# A nanobody against an Acidithiobacillus ferredoxin family protein

The target is a ferredoxin family protein from Acidithiobacillus: MPHVITENCIMCRYGSCVDVCPVVCFHEGPNFMTIDPAECVDCGICVNACEANAIFPAAQLPPSLAHYQRLNEALSAVWPLVIEASGPLTDADAWNGAIGKLQHLVGRMNHSGG

The starting nanobody, numbered sequentially along its chain: QVQLVESGGGLVQAGGSLRLSCTASGRTSGIRVTAWFRQAPGKERDRVSAINLRGGSTWYHDSVKGRFTISRDNAKNTVYLQMNSLKPEDTAVYYCAALDAEYLGRRSEYSYWGQGTQVTVSS

Co-folded model of the target and the binder:
């Protein structure tokens, strides 16, 4: 089972997870990061690297966050794969721990069709 | 362009050890991940280990974990695979492959591939 990045990453996007991934499975959106489940090797190194504590093994995904599993898969299909994160968003620390962030997700339906 | 050349393969008895080398030449500054794959006759090519050259993180397939160690010598642009406690099931052509920051693909789209080196483990 792959790992899943979840809600607290939205508006934070710290990006430390990218630096520690041995296989480069992270895709970067405007204010969120996703894990490609087909590329993830389920090593778990990224869990403790994430300052937002947003990453879970899929098998341990809380029910209230279950919809992020499909979101990671879908957005990884359209967002660029990255090996160097763009860095934390300007107000990441202020948004860390905020609730109800799904409404703030940018770029869900936007892609070049590529 | 980047060229990858594997070396260090050969014939070894079960329980033995081999050290594979993967040396990169050309415009190597963009290489961020190097991985070892292997392909046994009649089987698909499988990834057995990988190393992220930025942070040094490593990964091993369960079938080789504890027996194989991936490492890097930055000065030589070389990645190694130390293979200990070899089993007949490890018999395969071993390939190194690299992900380049400039030409990232999806999974299975590593940017550069070596020509492979044969490893044969006899019982």
């Amino acid at each position: 089972m792959p790992h899943v990045i979840t809600e607290n990453c939205i508006m934070c996007r710290y990006g430390s997870c990218v630096d520690v991934c041995p296989v480069v499975c992270f895709h970067e959106g405007p204010n969120f990061m996703t894990i490609d489940p087909a590329e993830c090797v389920d090593c778990g190194i990224c869990v403790n690297a994430c300052e937002a504590n947003a990453i879970f093994p899929a098998a341990q995904l809380p029910p209230s966050l279950a919809h992020y599993q499909r979101l990671n898969e879908a957005l990884s299909a359209v967002w660029p794969l990255v090996i160097e994160a763009s860095g934390p968003l300007t107000d990441a620390d202020a948004w860390n721990g905020a609730i109800g962030k799904l409404q703030h997700l940018v770029g869900r339906m936007n892609h070049s069709g590529g | 362009q980047v060229q990858l050349v594997e070396s260090g393969g050969g014939l070894v008895q079960a329980g033995g050890s081999l050290r594979l080398s993967c040396t990169a030449s050309g415009r190597t500054s963009g290489i961020r991940v190097t991985a070892w794959f292997r392909q046994a006759p009649g089987k698909e090519r499988d990834r057995v280990s990988a190393i992220n050259l930025r942070g040094g993180s490593t990964w091993y397939h369960d079938s080789v974990k504890g027996r194989f160690t991936i490492s890097r010598d930055n000065a030589k642009n070389t990645v190694y695979l130390q293979m200990n406690s070899l089993k007949p099931e490890d018999t395969a052509v071993y390939y190194c492959a690299a992900l380049d920051a400039e030409y990232l693909g999806r999974r299975s789209e590593y940017s550069y591939w070596g020509q492979g080196t044969q490893v044969t483990v006899s019982s």

All structures and binding effects here are computed, so read each as a prediction rather than a measurement.

## CDR2 and the target's 19–22 stretch

Problem: What happens to predicted binding when the binder carries glycine 55 to alanine, in CDR2?

Solution: Binding probably improves, and this variant replaces the starting design as the baseline. Gly55 only grazes the target's Asp19, while Ala55 also brushes Val20. Such light contact explains little, though the added methyl group may steady the loop.

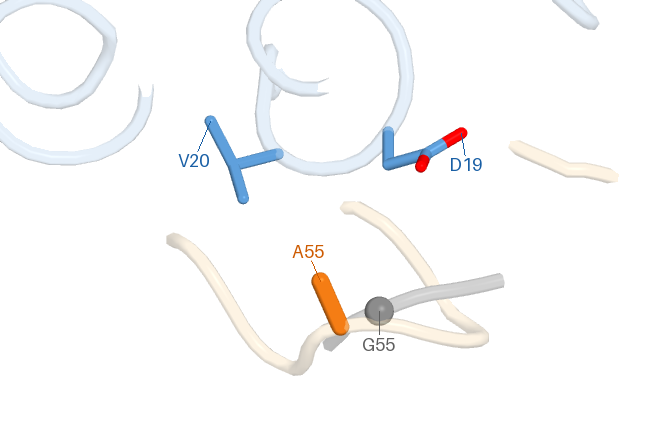
Glycine 55 to alanine beside target Asp19 and Val20, with the old side chain gray, the new one orange and the target's residues blue. These views use one predicted model apiece and draw its polar contacts as dashes; only those that persist from model to model count as bonds in the text.

Problem: Is a variant combining asparagine 52 to methionine, arginine 54 to asparagine and glycine 105 to tyrosine expected to keep, gain or lose binding?

Solution: It is likely to lose a great deal, so the baseline stands. In CDR2, Asn52 hydrogen-bonds to the target backbone at Asp19 and Cys21, whereas Met52 just rests against Pro22, as binder Ala50 now does. The short, uncharged Asn54 loses arginine's salt bridge to target Glu84. In CDR3, Tyr105 skims target Leu81 just as glycine does. The lost polar bonds are a plausible cause, but this step cannot separate the changes.

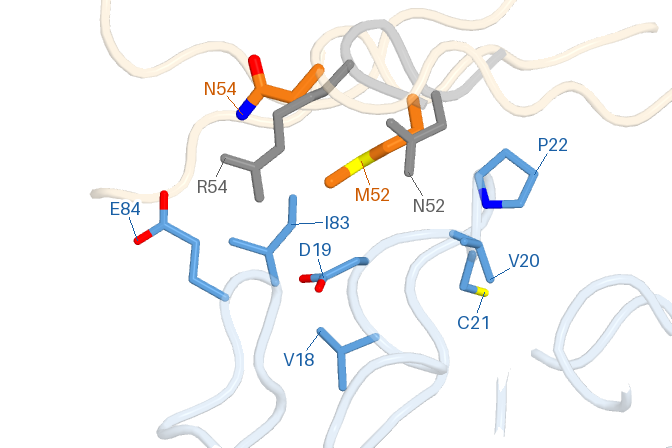
Asparagine 52 to methionine and arginine 54 to asparagine, near target Asp19, Cys21, Pro22 and Glu84.

## The loops around target Pro22, Val24 and Ile83

Problem: True or false: changing arginine 32 to histidine, in CDR1, is predicted to loosen binding.

Solution: False; predicted binding is roughly equal, and Arg32 stays. Arginine forms salt bridges with the target's Asp19 and Glu84, hydrogen-bonds to the Ile83 backbone and packs against that residue. Histidine retains only the packing, which suggests that the polar bonds add little in this baseline.

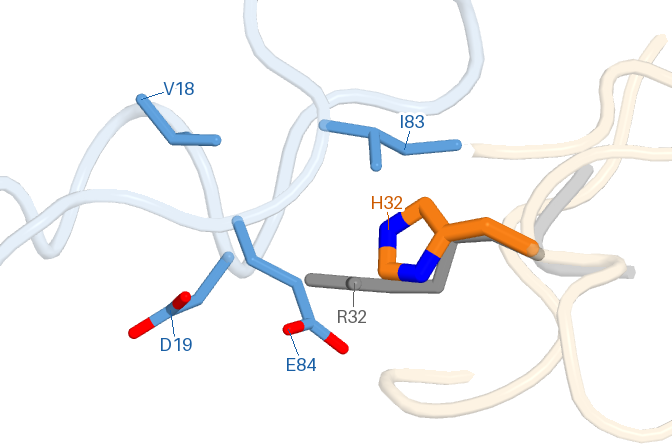
Arginine 32 to histidine, with target Asp19, Ile83 and Glu84.

Problem: Rate the expected effect of serine 108 to alanine, in CDR3: helps, hurts or neutral?

Solution: Neutral, by prediction, and the change is not adopted. Ser108 lies against target Glu39 and hydrogen-bonds to it through the binder's backbone. Ala108 leans on target Val24 instead, apparently an even trade.

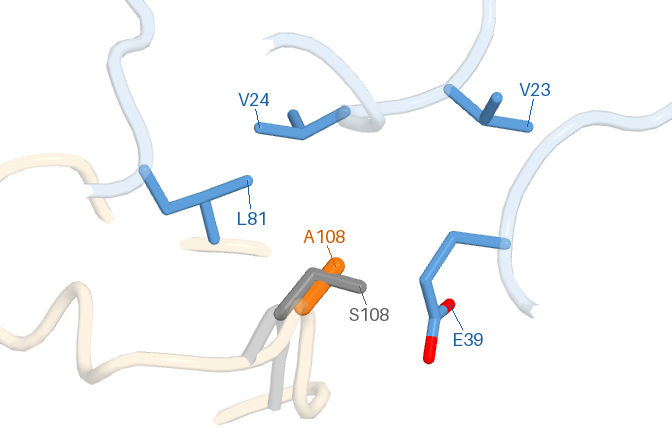
Serine 108 to alanine, near target Val24 and Glu39.

Problem: How does modelled binding respond to valine 33 to isoleucine, in CDR1?

Solution: It probably improves, and Ile33 joins the baseline. Both side chains sit against the target's Pro22 and Val24. Isoleucine's extra carbon may fit this nonpolar patch more snugly, although the unchanged partners leave the reason uncertain.

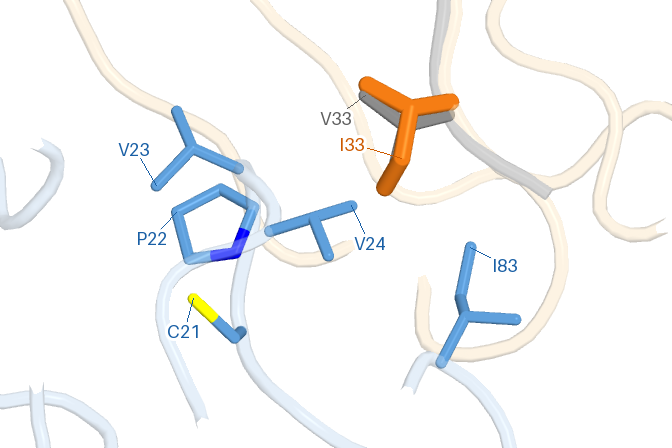
Valine 33 to isoleucine, with target Pro22 and Val24.

Problem: Should the threonine 58 to alanine variant be expected to keep, gain or lose binding?

Solution: It is likely to keep it, and the baseline retains Thr58. Either residue at this CDR2 position only just reaches the target's Pro22 and Ile45, so threonine's hydroxyl seems to offer the interface little.

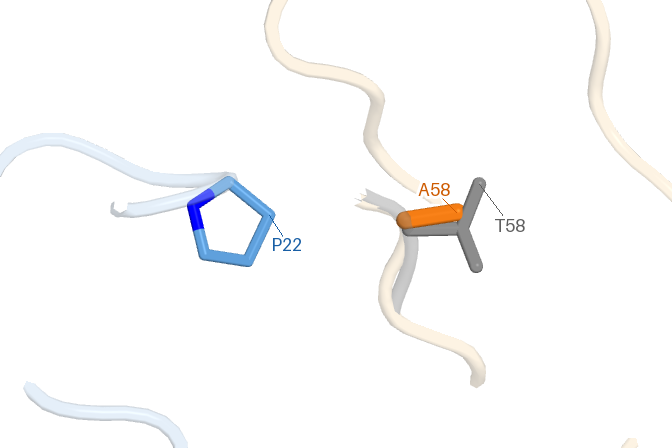
Threonine 58 to alanine, beside target Pro22.

Problem: True or false: the leucine 104 to methionine variant is predicted to bind less tightly than the baseline.

Solution: True, it is modelled as weaker, so Leu104 stays. This CDR3 leucine nestles against the target's Leu81, Val82 and Ile83, while methionine makes no lasting contact. Both are hydrophobic, so the patch seems to prefer a compact, branched shape to a flexible chain.

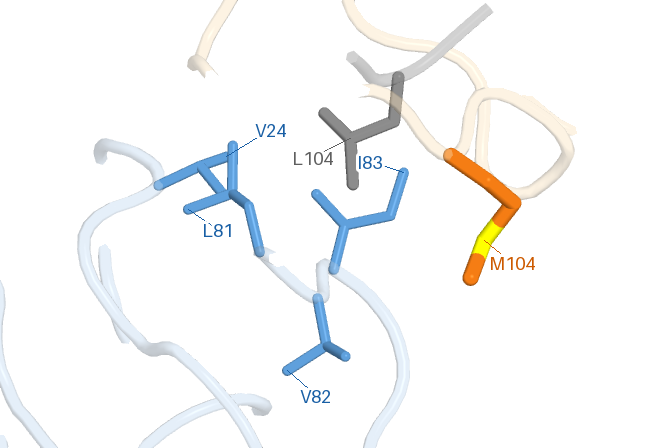
Leucine 104 to methionine, with target Leu81, Val82 and Ile83.

Problem: Rate the predicted joint effect of arginine 32 to lysine, arginine 106 to proline and arginine 107 to serine: helps, hurts or neutral?

Solution: It is predicted to hurt badly, and none is kept. The binder settles into a different pose. Lys32 loses arginine's packing on target Ile83. In CDR3, Arg106 hydrogen-bonds to the target backbone at Ala77 and Val78 and lies against Val78, whereas Pro106 merely grazes Ser64. Ser107 gives up Arg107's faint contacts, including target His27 and Leu81. With the whole binder repositioned, no single change can be blamed.

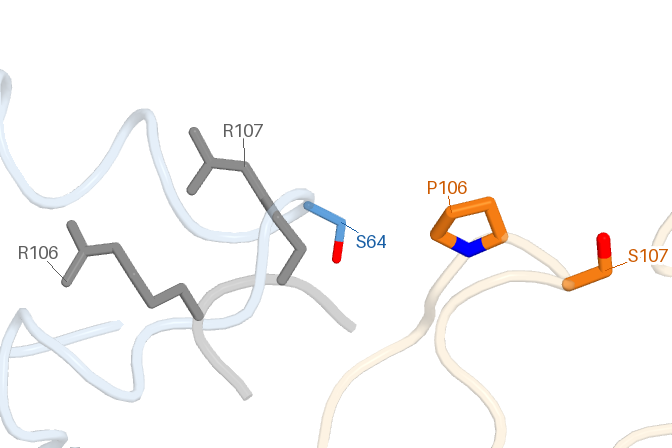
Arginine 106 to proline and arginine 107 to serine, with target Ser64 and the old binder laid onto the variant's pose.

Problem: What happens to computed binding when the binder carries tryptophan 59 to valine, in CDR2?

Solution: Binding probably deteriorates, and Trp59 remains. Valine still meets the target's Pro22 and Val41, and binder Ser57 gains packing on target Ile45. Even so, a small side chain presumably covers less of this nonpolar surface than tryptophan's broad ring.

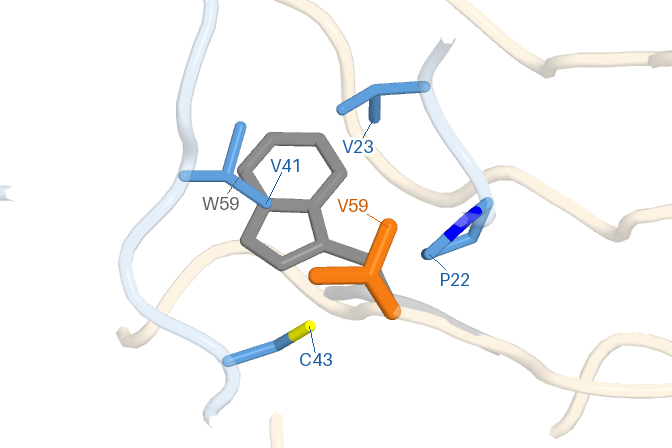
Tryptophan 59 to valine, with target Pro22 and Val41.

Problem: Is the isoleucine 33 to aspartate variant expected to keep, gain or lose binding?

Solution: It is likely to keep it, and Ile33 stays in the baseline. Aspartate holds on to target Val24 but not Pro22, and binder Arg106 stops packing on target Val78. Meanwhile, binder Arg32 gains hydrogen bonds to the target backbone at Val18, Cys21 and Val23. That rearrangement may offset the cost of placing a charge beside a nonpolar patch.

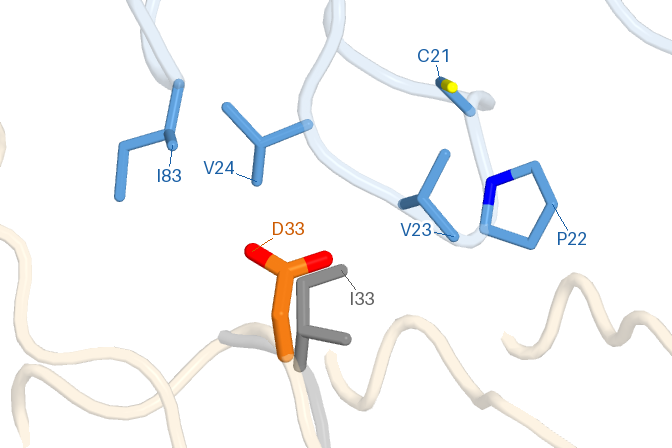
Isoleucine 33 to aspartate, with target Cys21, Pro22, Val23 and Val24.

Problem: True or false: combining isoleucine 51 to valine, asparagine 52 to leucine and leucine 99 to tyrosine is predicted to weaken binding.

Solution: True; the prediction is far worse, and all are discarded. The variant has no reliable placement on the target, so its contacts cannot be read. In the baseline, Ile51 brushes target Pro22, Asn52 bonds to the backbone of target Asp19 and Cys21, and Leu99 in CDR3 rests on target Val24. Leucine's side chain cannot make asparagine's hydrogen bonds, and tyrosine may be too bulky, but neither explanation is tested alone.

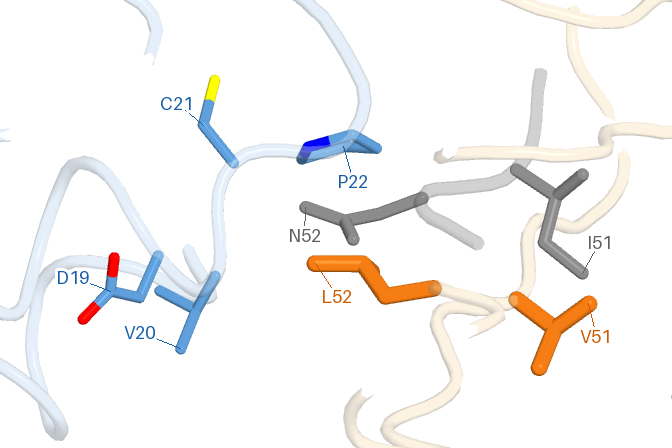
Asparagine 52 to leucine and isoleucine 51 to valine, near target Asp19, Cys21 and Pro22.

Problem: Rate the expected effect of leucine 99 to valine: helps, hurts or neutral?

Solution: The prediction is neutral, and Leu99 is retained. Valine reaches the target's Val24 just as leucine does, so a smaller aliphatic side chain appears sufficient.

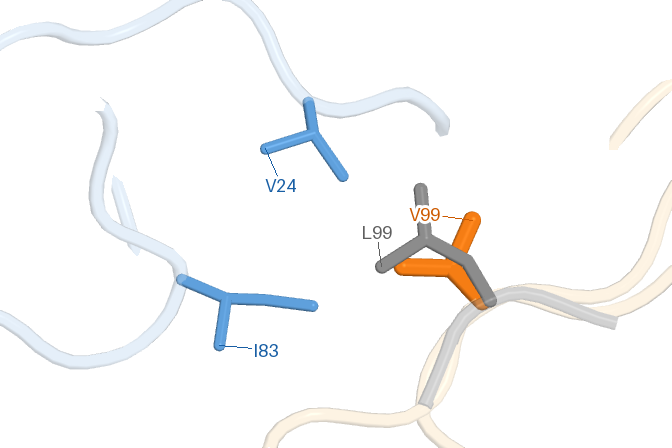
Leucine 99 to valine, with target Val24 and Ile83.

## CDR2 near target Ile45, with CDR1 and CDR3 alongside

Problem: What happens to predicted binding with serine 57 to threonine, threonine 58 to alanine and arginine 106 to proline together?

Solution: Binding probably improves, and all three enter the baseline. Thr57 preserves serine's hydrogen bond to the backbone of target Val20 and, with its extra methyl group, adds packing on Val20 and Ile45. Ala58 stays at the fringe of target Pro22 and Ile45. Pro106 gives up arginine's hold on target Ala77 and Val78 and only skims His27, Glu39 and Leu81. Elsewhere, binder Ile33 gains packing on target Val23, and binder Ser108 gains a hydrogen bond to the backbone of target Val24.

Thr57 is a plausible contributor, but the credit belongs to the set. Ala58 alone was neutral, and Pro106 also appeared in a much poorer combination.

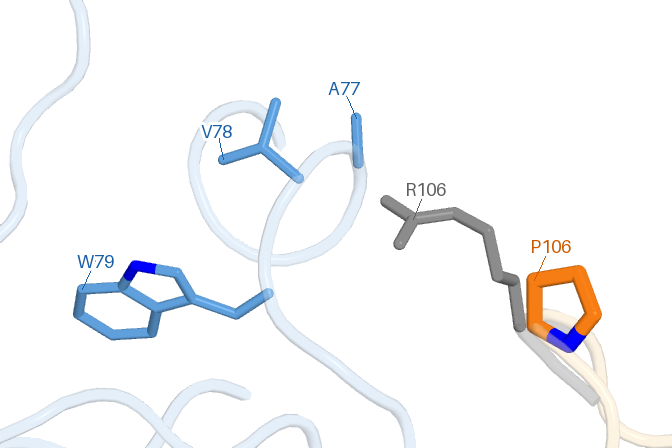
Arginine 106 to proline, with target Ala77, Val78 and Trp79.

Problem: Would the alanine 58 to leucine variant be expected to keep, gain or lose binding?

Solution: It is likely to lose heavily, so Ala58 stays. Leucine still makes only glancing contact with target Pro22 and Ile45. Binder Arg47, in the framework, gains packing on target Val23, and binder Thr57 on target Pro22, while binder Ser108 stops packing on target Val24. The added bulk may shift the binder, though these contacts hardly account for so large a drop.

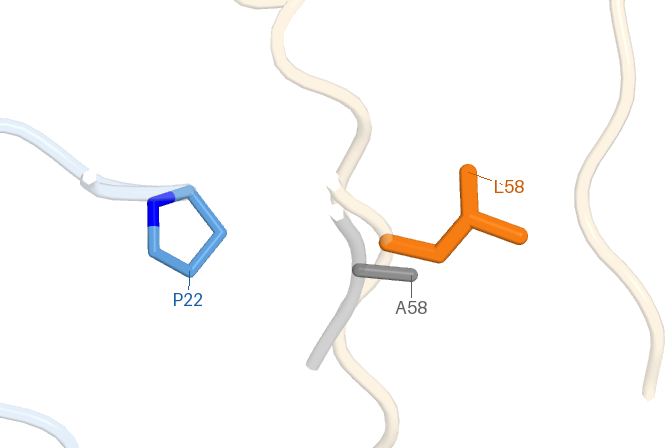
Alanine 58 to leucine, beside target Pro22.

Problem: True or false: the isoleucine 33 to threonine variant is predicted to bind less tightly than the baseline.

Solution: True, and by a wide predicted margin, so Ile33 is kept. Isoleucine now packs against the target's Pro22 and Val23, while the threonine variant finds no trustworthy pose. Lost nonpolar contact may matter, but polarity alone cannot be the explanation, since aspartate was tolerated in an earlier baseline. The compensating bonds from binder Arg32 may be unavailable here.

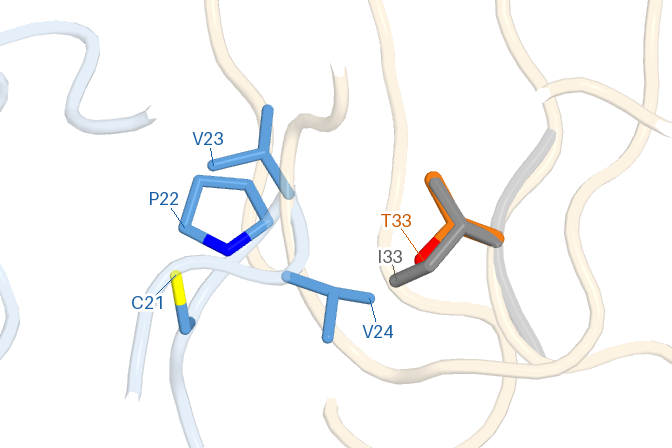
Isoleucine 33 to threonine near target Pro22 and Val23, with the variant laid onto the earlier design's pose.

Problem: Rate the predicted effect of arginine 32 to glutamine: helps, hurts or neutral?

Solution: It is expected to hurt severely, and Arg32 remains. In this baseline, arginine lies against target Ile83 and Glu84 and forms a salt bridge with Glu84. Uncharged glutamine keeps only Ile83. Histidine also lacked that bridge at little cost, so either the bridge matters more in this baseline or histidine's ring offers something glutamine cannot.

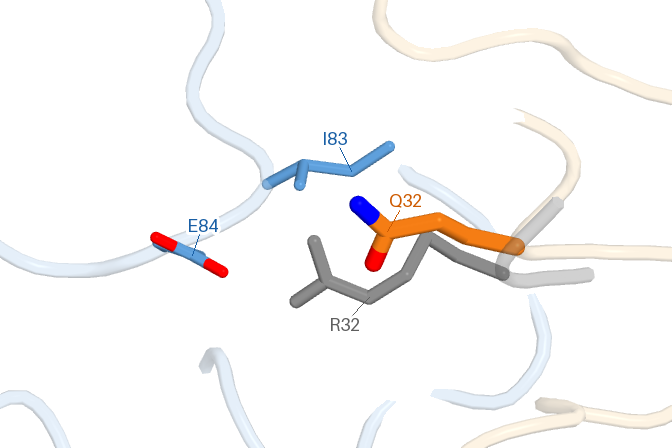
Arginine 32 to glutamine, with target Ile83 and Glu84.

Problem: How does modelled binding respond to leucine 99 to isoleucine?

Solution: It probably stays level, and the baseline keeps Leu99. Isoleucine, like leucine and valine, rests on target Val24, suggesting that this contact is not fussy about branching.

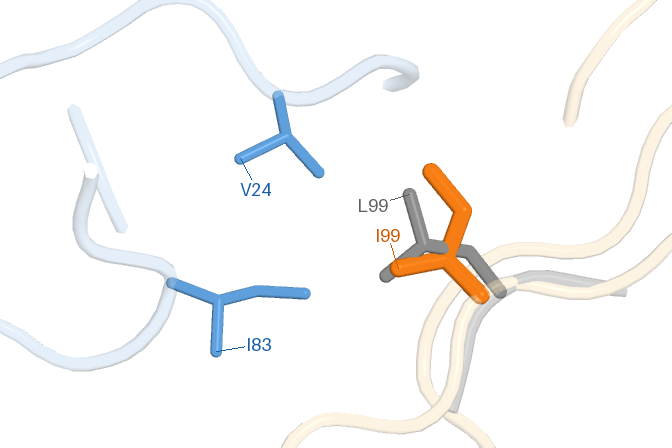
Leucine 99 to isoleucine, with target Val24 and Ile83.

## What this target wants from a binder

The best design carries valine 33 to isoleucine, glycine 55 to alanine, serine 57 to threonine, threonine 58 to alanine and arginine 106 to proline. It is predicted to bind far better than the starting nanobody, with a confidently modelled interface.

Its sequence: QVQLVESGGGLVQAGGSLRLSCTASGRTSGIRITAWFRQAPGKERDRVSAINLRAGTAWYHDSVKGRFTISRDNAKNTVYLQMNSLKPEDTAVYYCAALDAEYLGPRSEYSYWGQGTQVTVSS

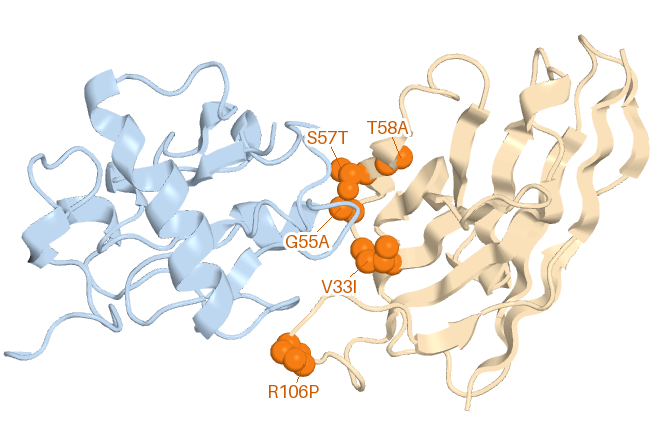
The final complex, with the target pale blue, the binder pale orange and side chains that differ from the start as orange spheres.

The predictions favor well-fitted nonpolar side chains over the target's hydrophobic patches: Ile33 on target Pro22 and Val23, the broad Trp59 on Pro22 and Val41, and the branched Leu104 on Leu81 through Ile83. Binder position 99, facing target Val24, accepts leucine, isoleucine or valine.

They also favor polar anchors around that packing. Binder Arg32 and Arg54 pair with target Glu84, Asn52 bonds to the target backbone at Asp19 and Cys21, and Thr57 both bonds to target Val20 and packs beside Ile45. The evidence for Asn52, Arg54 and Thr57 comes only from combined changes. Binder Ser108 engages target Val24 and Glu39, though alanine served equally in an earlier baseline.

At the edges, the models favor small residues, with alanine at binder positions 55 and 58. They argue against leucine at 58, methionine at 104, valine at 59, threonine at 33 and glutamine at 32, and they suggest caution over replacing Asn52 with a hydrophobic side chain.